Point mutations in a helical minibinder against a bacterial CdiA-CT RNase A domain

A proline in a surface loop, with a leucine and a methionine just after it, marks the site considered here. The target is a CdiA-CT RNase A domain-containing protein from Enterobacterales, possibly a single domain of it, and the binder is a three-helix miniprotein of 93 residues. All structures and outcomes are computed predictions, and none has been tested experimentally.

Target sequence: MKIWGHAIRGHVGKINAQLLARFEADPKIRASSTFTDMKTADWAIGNGVAANQDKISAFMAGSDTRIILNYESSTNIGRVIYKGQTKSIDSNKVVIVIDKDPLMPNGYRIQTAYPR

Starting binder sequence: QEEEVKEEDEEEEERFKRRFKEMLKKHGMSSPLYRLFYFLYYMWMYLRRILRRLERMDDDGENAFFRRILRRILRMMISFLRKTMRLLKRMMQ

The predicted pose of the binder on its target:
């Protein structure tokens, strides 16, 4: 399990009932999503970070505390249920939220990540 | 999904408290550099949380100018704290 496993655990391996329950728990969210499993999540996040190194480098040089990255995989990596729907759709798109963190060797951490 | 980010920030504060307690048990407060580093980390985390709350507020309204100035000041302070902590981390290694 990668170092971000705890941060993304709420978005990994969830069934549709769990995804739908999130709309009840938080009426403000517009989508509820899950990676297929932790292996898929680790692969997708690793590739997403690698694909966005230029943006991460610029982010680290600036004064912003958080950056939101997007990555589109060649294969589906999870499922999304949009508010008002009961069926999930496959997704190959990943959102990665990165915070600066002076405790990390590279100065940042994955705060959360999820399919979109 | 903005609410999930908010909940994760609260989890971050709890992780810091646990890490700080573990550091106190392991090292005590015998090293001034460790004490300073964790004080700066707490300040950095707290100021960052305030900044995020301000960034969610509209820039319109009676206090919009003050909020813009405050956000700018907070970004500078957070950046300074982060750079200072990175320097201290190198000195402690």
């Amino acid at each position: 399990m990668k170092i971000w496993g705890h941060a993304i655990r709420g978005h990994v391996g969830k069934i549709n009932a769990q995804l739908l329950a999130r709309f009840e728990a938080d009426p403000k969210i517009r989508a509820s999503s899950t990676f297929t499993d932790m292996k898929t999540a680790d692969w997708a996040i690793g590739n997403g970070v690698a694909a966005n190194q230029d943006k991460i480098s610029a982010f680290m040089a600036g004064s912003d505390t958080r950056i939101i990255l997007n990555y589109e995989s060649s294969t589906n990596i999870g499922r999304v249920i949009y508010k008002g729907q009961t069926k999930s759709i496959d997704s190959n798109k990943v959102v990665i939220v990165i915070d600066k963190d002076p405790l990390m060797p590279n100065g940042y951490r994955i705060q959360t990540a999820y399919p979109r | 999904q903005e609410e999930e980010v908010k909940e994760e920030d609260e989890e971050e504060e709890e992780r810091f408290k646990r890490r700080f307690k573990e550091m106190l048990k392991k090292h005590g407060m015998s090293s001034p550099l460790y004490r300073l580093f964790y004080f700066l980390y707490y300040m950095w985390m707290y100021l960052r949380r305030i900044l995020r709350r301000l960034e969610r507020m509209d820039d319109d309204g009676e206090n919009a100018f003050f909020r813009r100035i405050l956000r700018r000041i907070l970004r500078m302070m957070i950046s300074f704290l982060r750079k200072t902590m990175r320097l201290l981390k190198r000195m402690m290694q």

The proline is target Pro102, in a loop running from Asp101 to Gly107. Nearby strands carry the charged Arg66, Asp99, Lys100 and Arg109, and another loop carries Ser63 and Thr65. Each variant is built on the current lead, initially the starting design, and compared with it.

In our computational screen, W44S is predicted to weaken binding. Binder Trp44, in helix 2, lies against target Lys100 and Pro102, whereas the serine variant cannot be placed on the target with confidence. A broad indole ring suits the flat face of a proline, and serine is probably too small to cover it. Trp44 is retained.

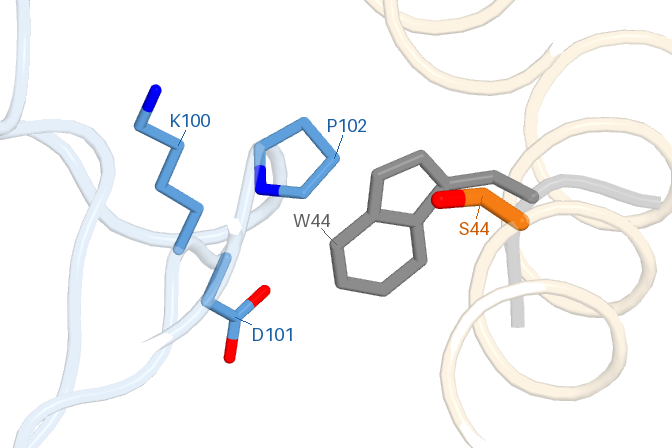
W44S beside target Lys100, Asp101 and Pro102, with the old side chain in gray, the new one in orange and target residues in blue. Here and below, any dashes link polar atoms that lie close in one sampled model; a bond that most other predictions lack is treated as absent in the text.

Taken alone, the K89M variant may well bind less tightly than the current lead, according to the prediction. Binder Lys89, in helix 3, hydrogen bonds to the backbone of target Pro102 and Met104. With methionine, no reliable binding arrangement emerges. Methionine has similar length but lacks the charged amino group, which suggests that the tip of the lysine matters. Lys89 stays.

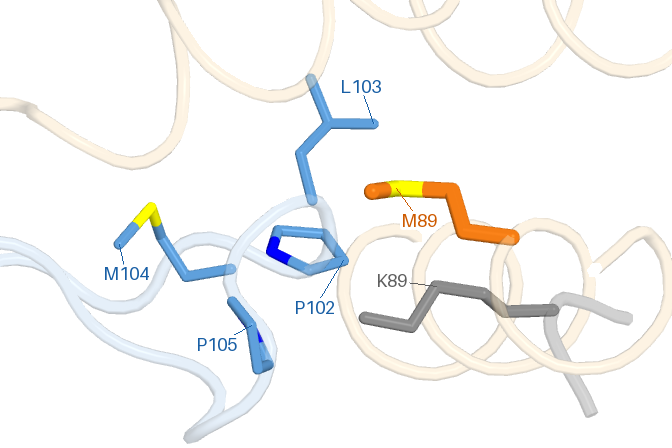
K89M beside target Pro102, Leu103, Met104 and Pro105.

The predicted binding outlook for S79D is positive. Binder Ser79, in helix 3, has no lasting contact with the target, while aspartate rests against target Ser63. The slightly longer polar side chain may fit this loop better, apparently outweighing the loss of a hydrogen bond between binder Gln1 and target Tyr114. S79D is carried forward.

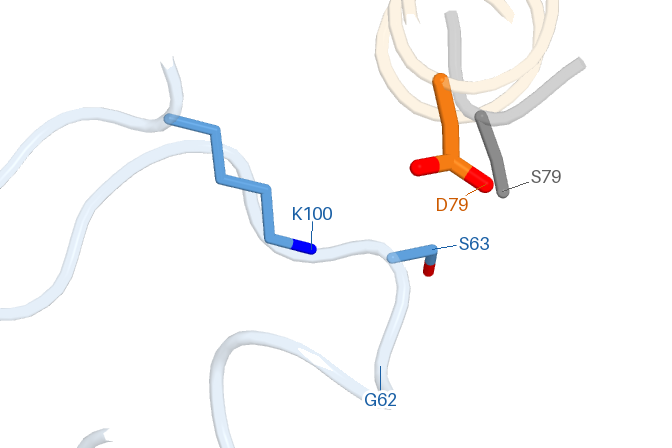
S79D beside target Gly62, Ser63 and Lys100.

In the screen, Q1S+W44S is predicted to weaken binding greatly. Binder Gln1, at the N-terminus, only grazes target Tyr114, but Trp44 now covers target Lys100, Asp101 and Pro102. The double mutant yields no dependable model of the complex. Loss of the indole is the likelier cause, given the result for W44S alone, although the share of Q1S is unresolved. Neither mutation is kept.

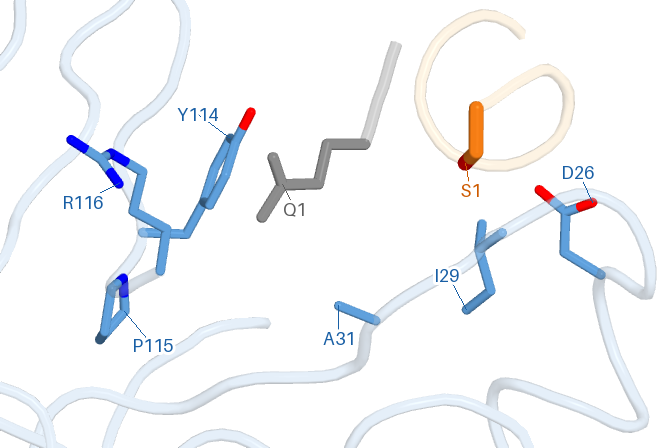
Q1S near target Asp26, Ile29 and Tyr114.

On its own, the R82Y variant is expected to bind more tightly than the current lead. Binder Arg82, in helix 3, lies against target Lys100 and Pro102, bringing its positive charge close to that of the lysine. Tyrosine removes this repulsion, spreads across target Lys100, Asp101, Pro102 and Gly107, and hydrogen bonds to the Gly107 backbone. One helical turn away, binder Arg86 gains contact with Pro102 and hydrogen bonds to the backbone of target Met104 and Pro105. A neutral ring thus seems to suit this spot, and may help its neighbor engage the loop. R82Y joins the lead.

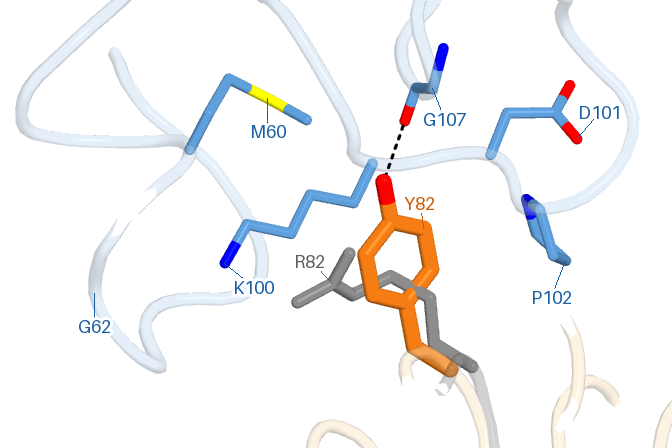
R82Y beside target Met60, Lys100, Asp101, Pro102 and Gly107.

For R19G, the computed binding outlook is neutral. Binder Arg19, in helix 1, leans on target Leu103, and glycine gives up that contact. The binder shifts: its Glu8 forms a salt bridge with target Arg66, while its Arg52 loses contact with target Thr65 and no longer packs against Arg66. Either the Leu103 contact is worth little here or the rearrangement offsets its loss. The lead is unchanged.

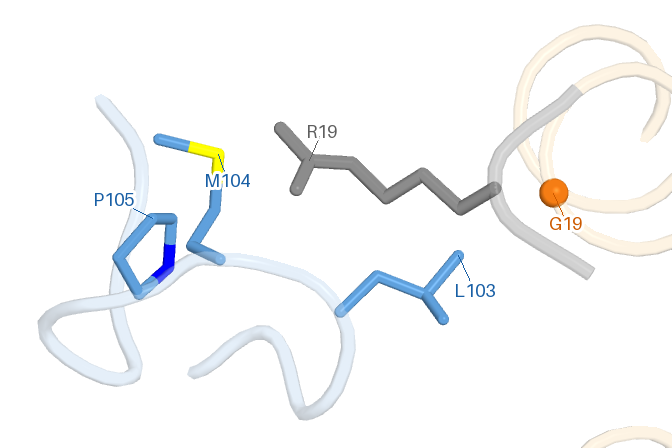
R19G beside target Leu103, Met104 and Pro105.

Our screen predicts that Y82F+M85Q leaves binding about the same. Both positions are in helix 3. Binder Phe82 loses the hydrogen bond to target Gly107 but keeps the ring contacts and also reaches target Met60, while binder Gln85 sits on target Pro102 as methionine does. Binder Arg86 loses its packing on Pro102 and its bond to the Met104 backbone. The ring at position 82 therefore appears more important than its hydroxyl, though the two mutations could mask each other. Neither is adopted.

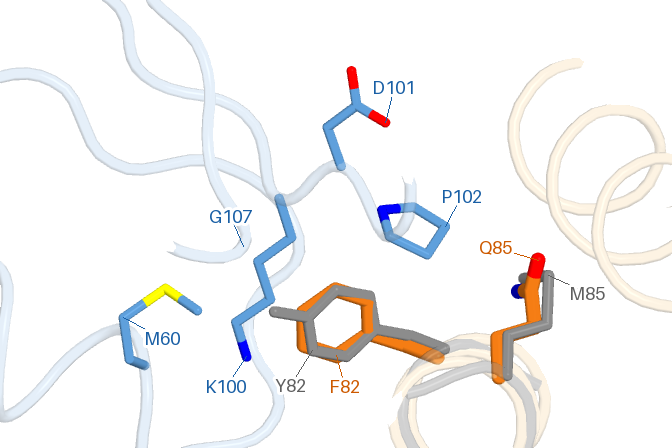
Y82F+M85Q beside target Met60, Lys100, Asp101, Pro102 and Gly107.

Considered alone, the E2D variant is predicted to bind about as tightly as the current lead. Binder position 2, at the start of helix 1, has no persistent target contact with either residue. Shortening an acidic side chain here plausibly changes little, and Glu2 remains.

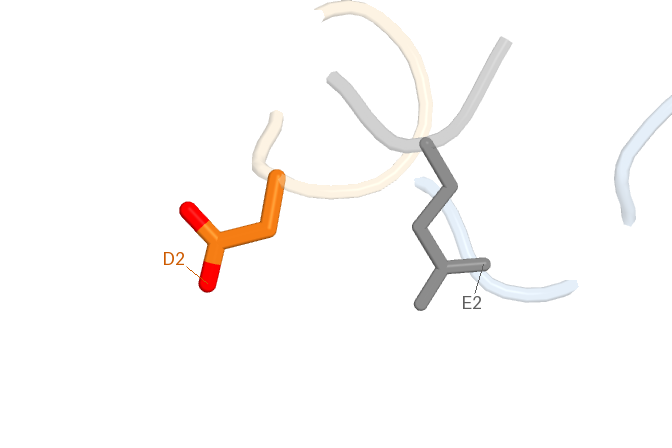
E2D, with no target residue close enough to be drawn.

The modelled binding outlook for Q1S+F20M is favorable. Binder Gln1 rests on target Tyr114, whereas Ser1 hydrogen bonds to target Asp26 and lies against target Lys28. Position 20, in helix 1, makes no regular target contact as phenylalanine or methionine. The binder settles differently, with its Glu8 gaining a salt bridge to target Arg66 and its Glu12 losing one to target Arg109. Its Arg52 no longer sits near the like charge of Arg66, although Glu4 and Glu8 approach target Asp26 and Asp99, respectively. The gain could come from the new N-terminal contact, from altered packing within the binder, or from both. The two mutations are carried forward together.

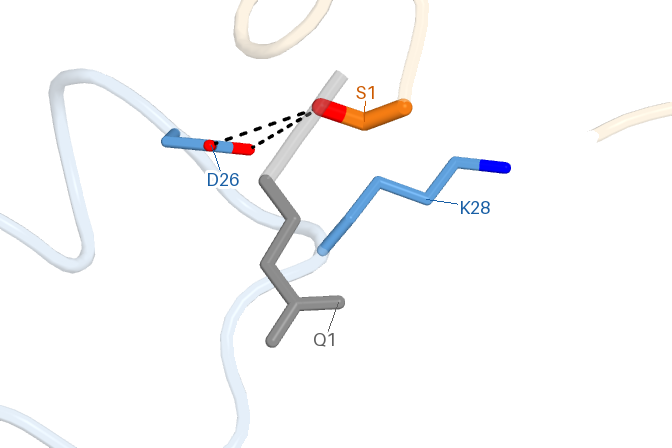
Q1S beside target Asp26 and Lys28.

In the computational screen, R19G+K83R is predicted to weaken binding. In the current lead, binder Arg19 forms a salt bridge with target Asp101 as well as touching Leu103, and glycine keeps only a trace of the Leu103 contact. In helix 3, binder Lys83 has no stable target contact, while Arg83 hydrogen bonds to the backbone of target Met60, Ala61 and Gly62 but approaches the positive Lys100. That repulsion may be costly, or Arg19 may matter more now that it pairs with Asp101. The earlier neutral result for R19G, in a different pose, cannot decide this. Both mutations are dropped.

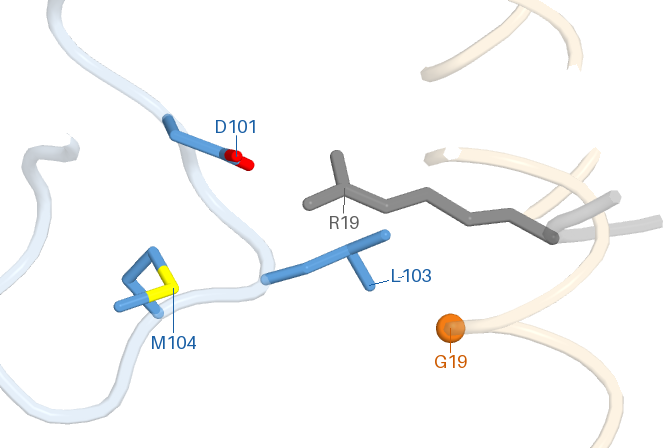
R19G beside target Asp101, Leu103 and Met104.

Taken by itself, the R86M variant is expected to bind less tightly than the current lead. Binder Arg86, in helix 3, lies on target Pro102 and hydrogen bonds to the backbone of Pro102, Met104 and Pro105. Methionine touches Pro102 and Gly107 but cannot donate such bonds. Binder Lys89 takes over bonding to Pro102 and Met104, while binder Arg19 loses its salt bridge. Exposed backbone carbonyls seem better served by a guanidinium group than by nonpolar contact alone, and Arg86 is retained.

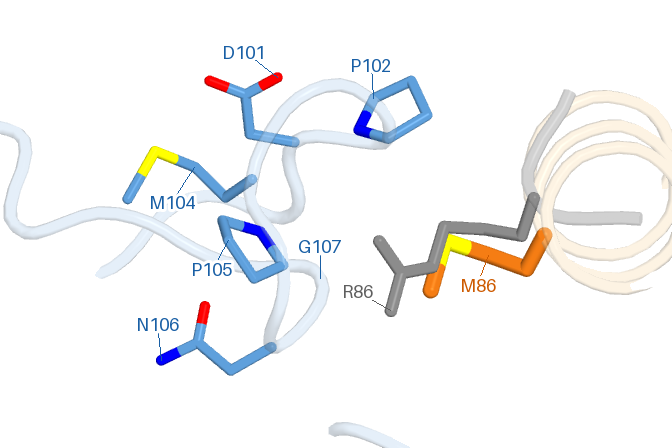
R86M beside target Pro102, Met104, Pro105 and Gly107.

For R15Y, the predicted binding outlook is negative. Binder Arg15, in helix 1, lies against target Arg109 despite their like charges. Tyrosine keeps that contact without the repulsion, and also touches and hydrogen bonds to target Asp101. However, binder Arg19 loses its salt bridge to Asp101, and Arg86 its bond to the Pro102 backbone. The tyrosine may displace a better partner for Asp101, a cost that a restored salt bridge between binder Glu12 and Arg109 apparently does not repay. Arg15 stays.

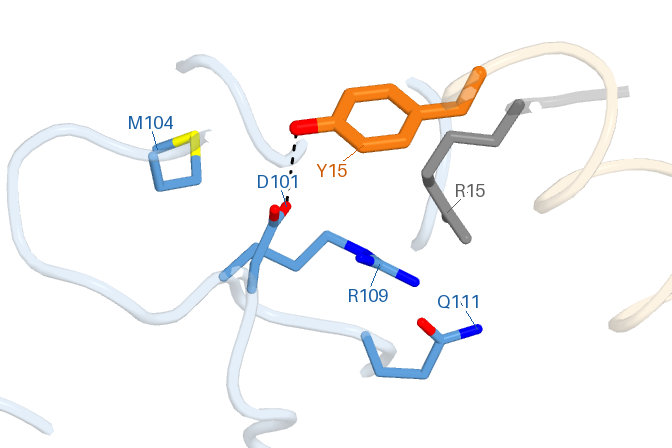
R15Y beside target Asp101, Met104, Arg109 and Gln111.

Our screen predicts weaker binding for K17R. Neither residue at this helix 1 position holds a contact with the target, yet the binder moves. Its Glu4 gains a salt bridge to target Arg22, while its Glu8 loses the one to Arg66 and its Ser1 leaves target Lys28. The contacts do not explain why so conservative a mutation causes this shift. It is not kept.

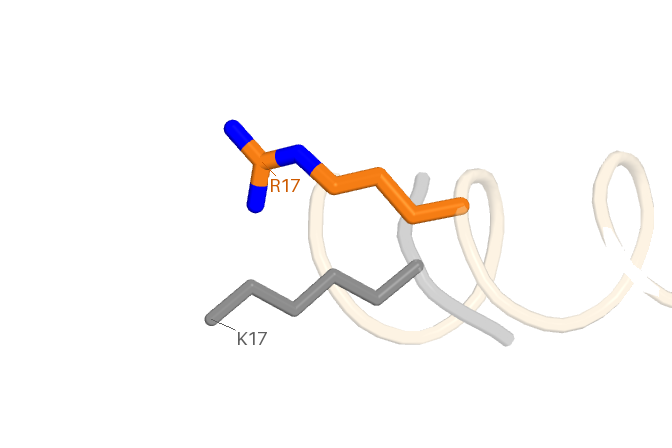
K17R, with no target residue near enough to be shown.

In isolation, the I78L variant may well bind less tightly than the current lead, as modelled. Both side chains at this helix 3 position rest on target Thr65. Elsewhere, the salt bridge from binder Glu8 to target Arg66 and the contact of binder Ser1 with Lys28 disappear, while binder Arg52 pairs with target Asp99 but nears Arg66. The different branching of leucine may subtly alter how the helices sit, though the local contact offers no explanation. Ile78 remains.

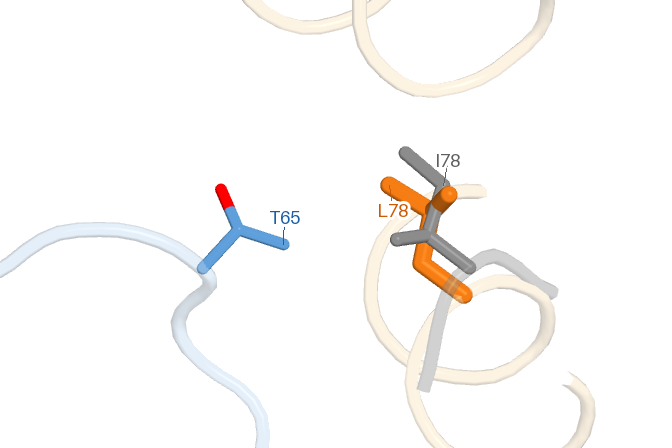
I78L beside target Thr65.

The computed binding outlook for S31N+K89V is strongly negative. Binder position 31, in a loop, stays clear of the target with either residue. Binder Lys89 now lies against target Leu103, whereas the short valine scarcely reaches Pro102. The binder shifts, and its Glu8 loses the salt bridge to target Arg66. Together with K89M, this suggests that position 89 needs both length and a charged tip, but S31N may also contribute. Neither mutation is adopted.

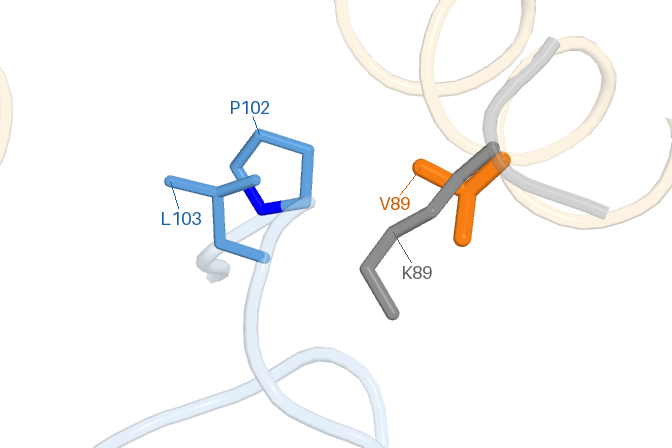
K89V beside target Pro102 and Leu103.

In the screen, E3N is predicted to leave binding essentially unchanged. Binder Glu3, in helix 1, just brushes target Ala25, and asparagine hydrogen bonds to its backbone. A bond at this exposed edge probably gains little over one to water. The lead keeps Glu3.

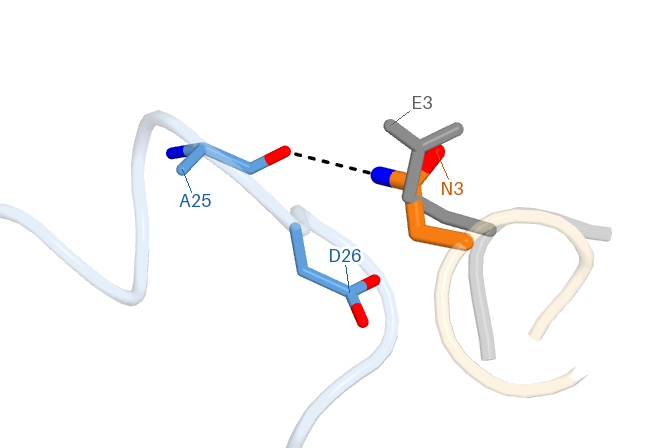
E3N beside target Ala25 and Asp26.

The best design overall carries Q1S+F20M+S79D+R82Y. It is predicted to bind far better than the starting design, and its interface is modelled with confidence.

Final binder sequence: SEEEVKEEDEEEEERFKRRMKEMLKKHGMSSPLYRLFYFLYYMWMYLRRILRRLERMDDDGENAFFRRILRRILRMMIDFLYKTMRLLKRMMQ

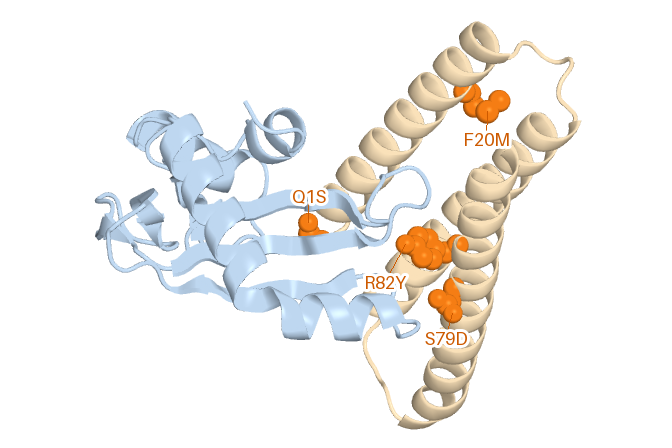
The final complex, with the target in pale blue, the binder in pale orange and side chains that differ from the start as orange spheres.

The predictions favor a binder that encloses the target's Pro102 loop with rings and long, basic side chains. Binder Trp44 and an aromatic residue at position 82 cover the proline, alongside Tyr41 and Met85, while Phe37 meets target Leu103. Of these, Tyr41 and Phe37 are untested by mutation. Arginine is favored at binder position 86 for bonding to the loop backbone, and lysine at 89. Beside the neighboring target loop, the models prefer binder Asp79 at Ser63 and Ile78 at Thr65. In helix 1, the better models tend to pair binder Glu8 with target Arg66 and binder Arg19 with target Asp101, while the support for Ser1 and Met20 applies only to the pair.

The predictions argue against shrinking Trp44, placing nonpolar residues at binder positions 86 or 89, and putting tyrosine at 15, and they probably disfavor a positive charge near target Lys100. Conservative changes at binder positions 2 and 3 appear tolerated, but those at 17 and 78 do not. An added hydrogen bond is no guarantee of better predicted binding, particularly when contacts elsewhere are lost.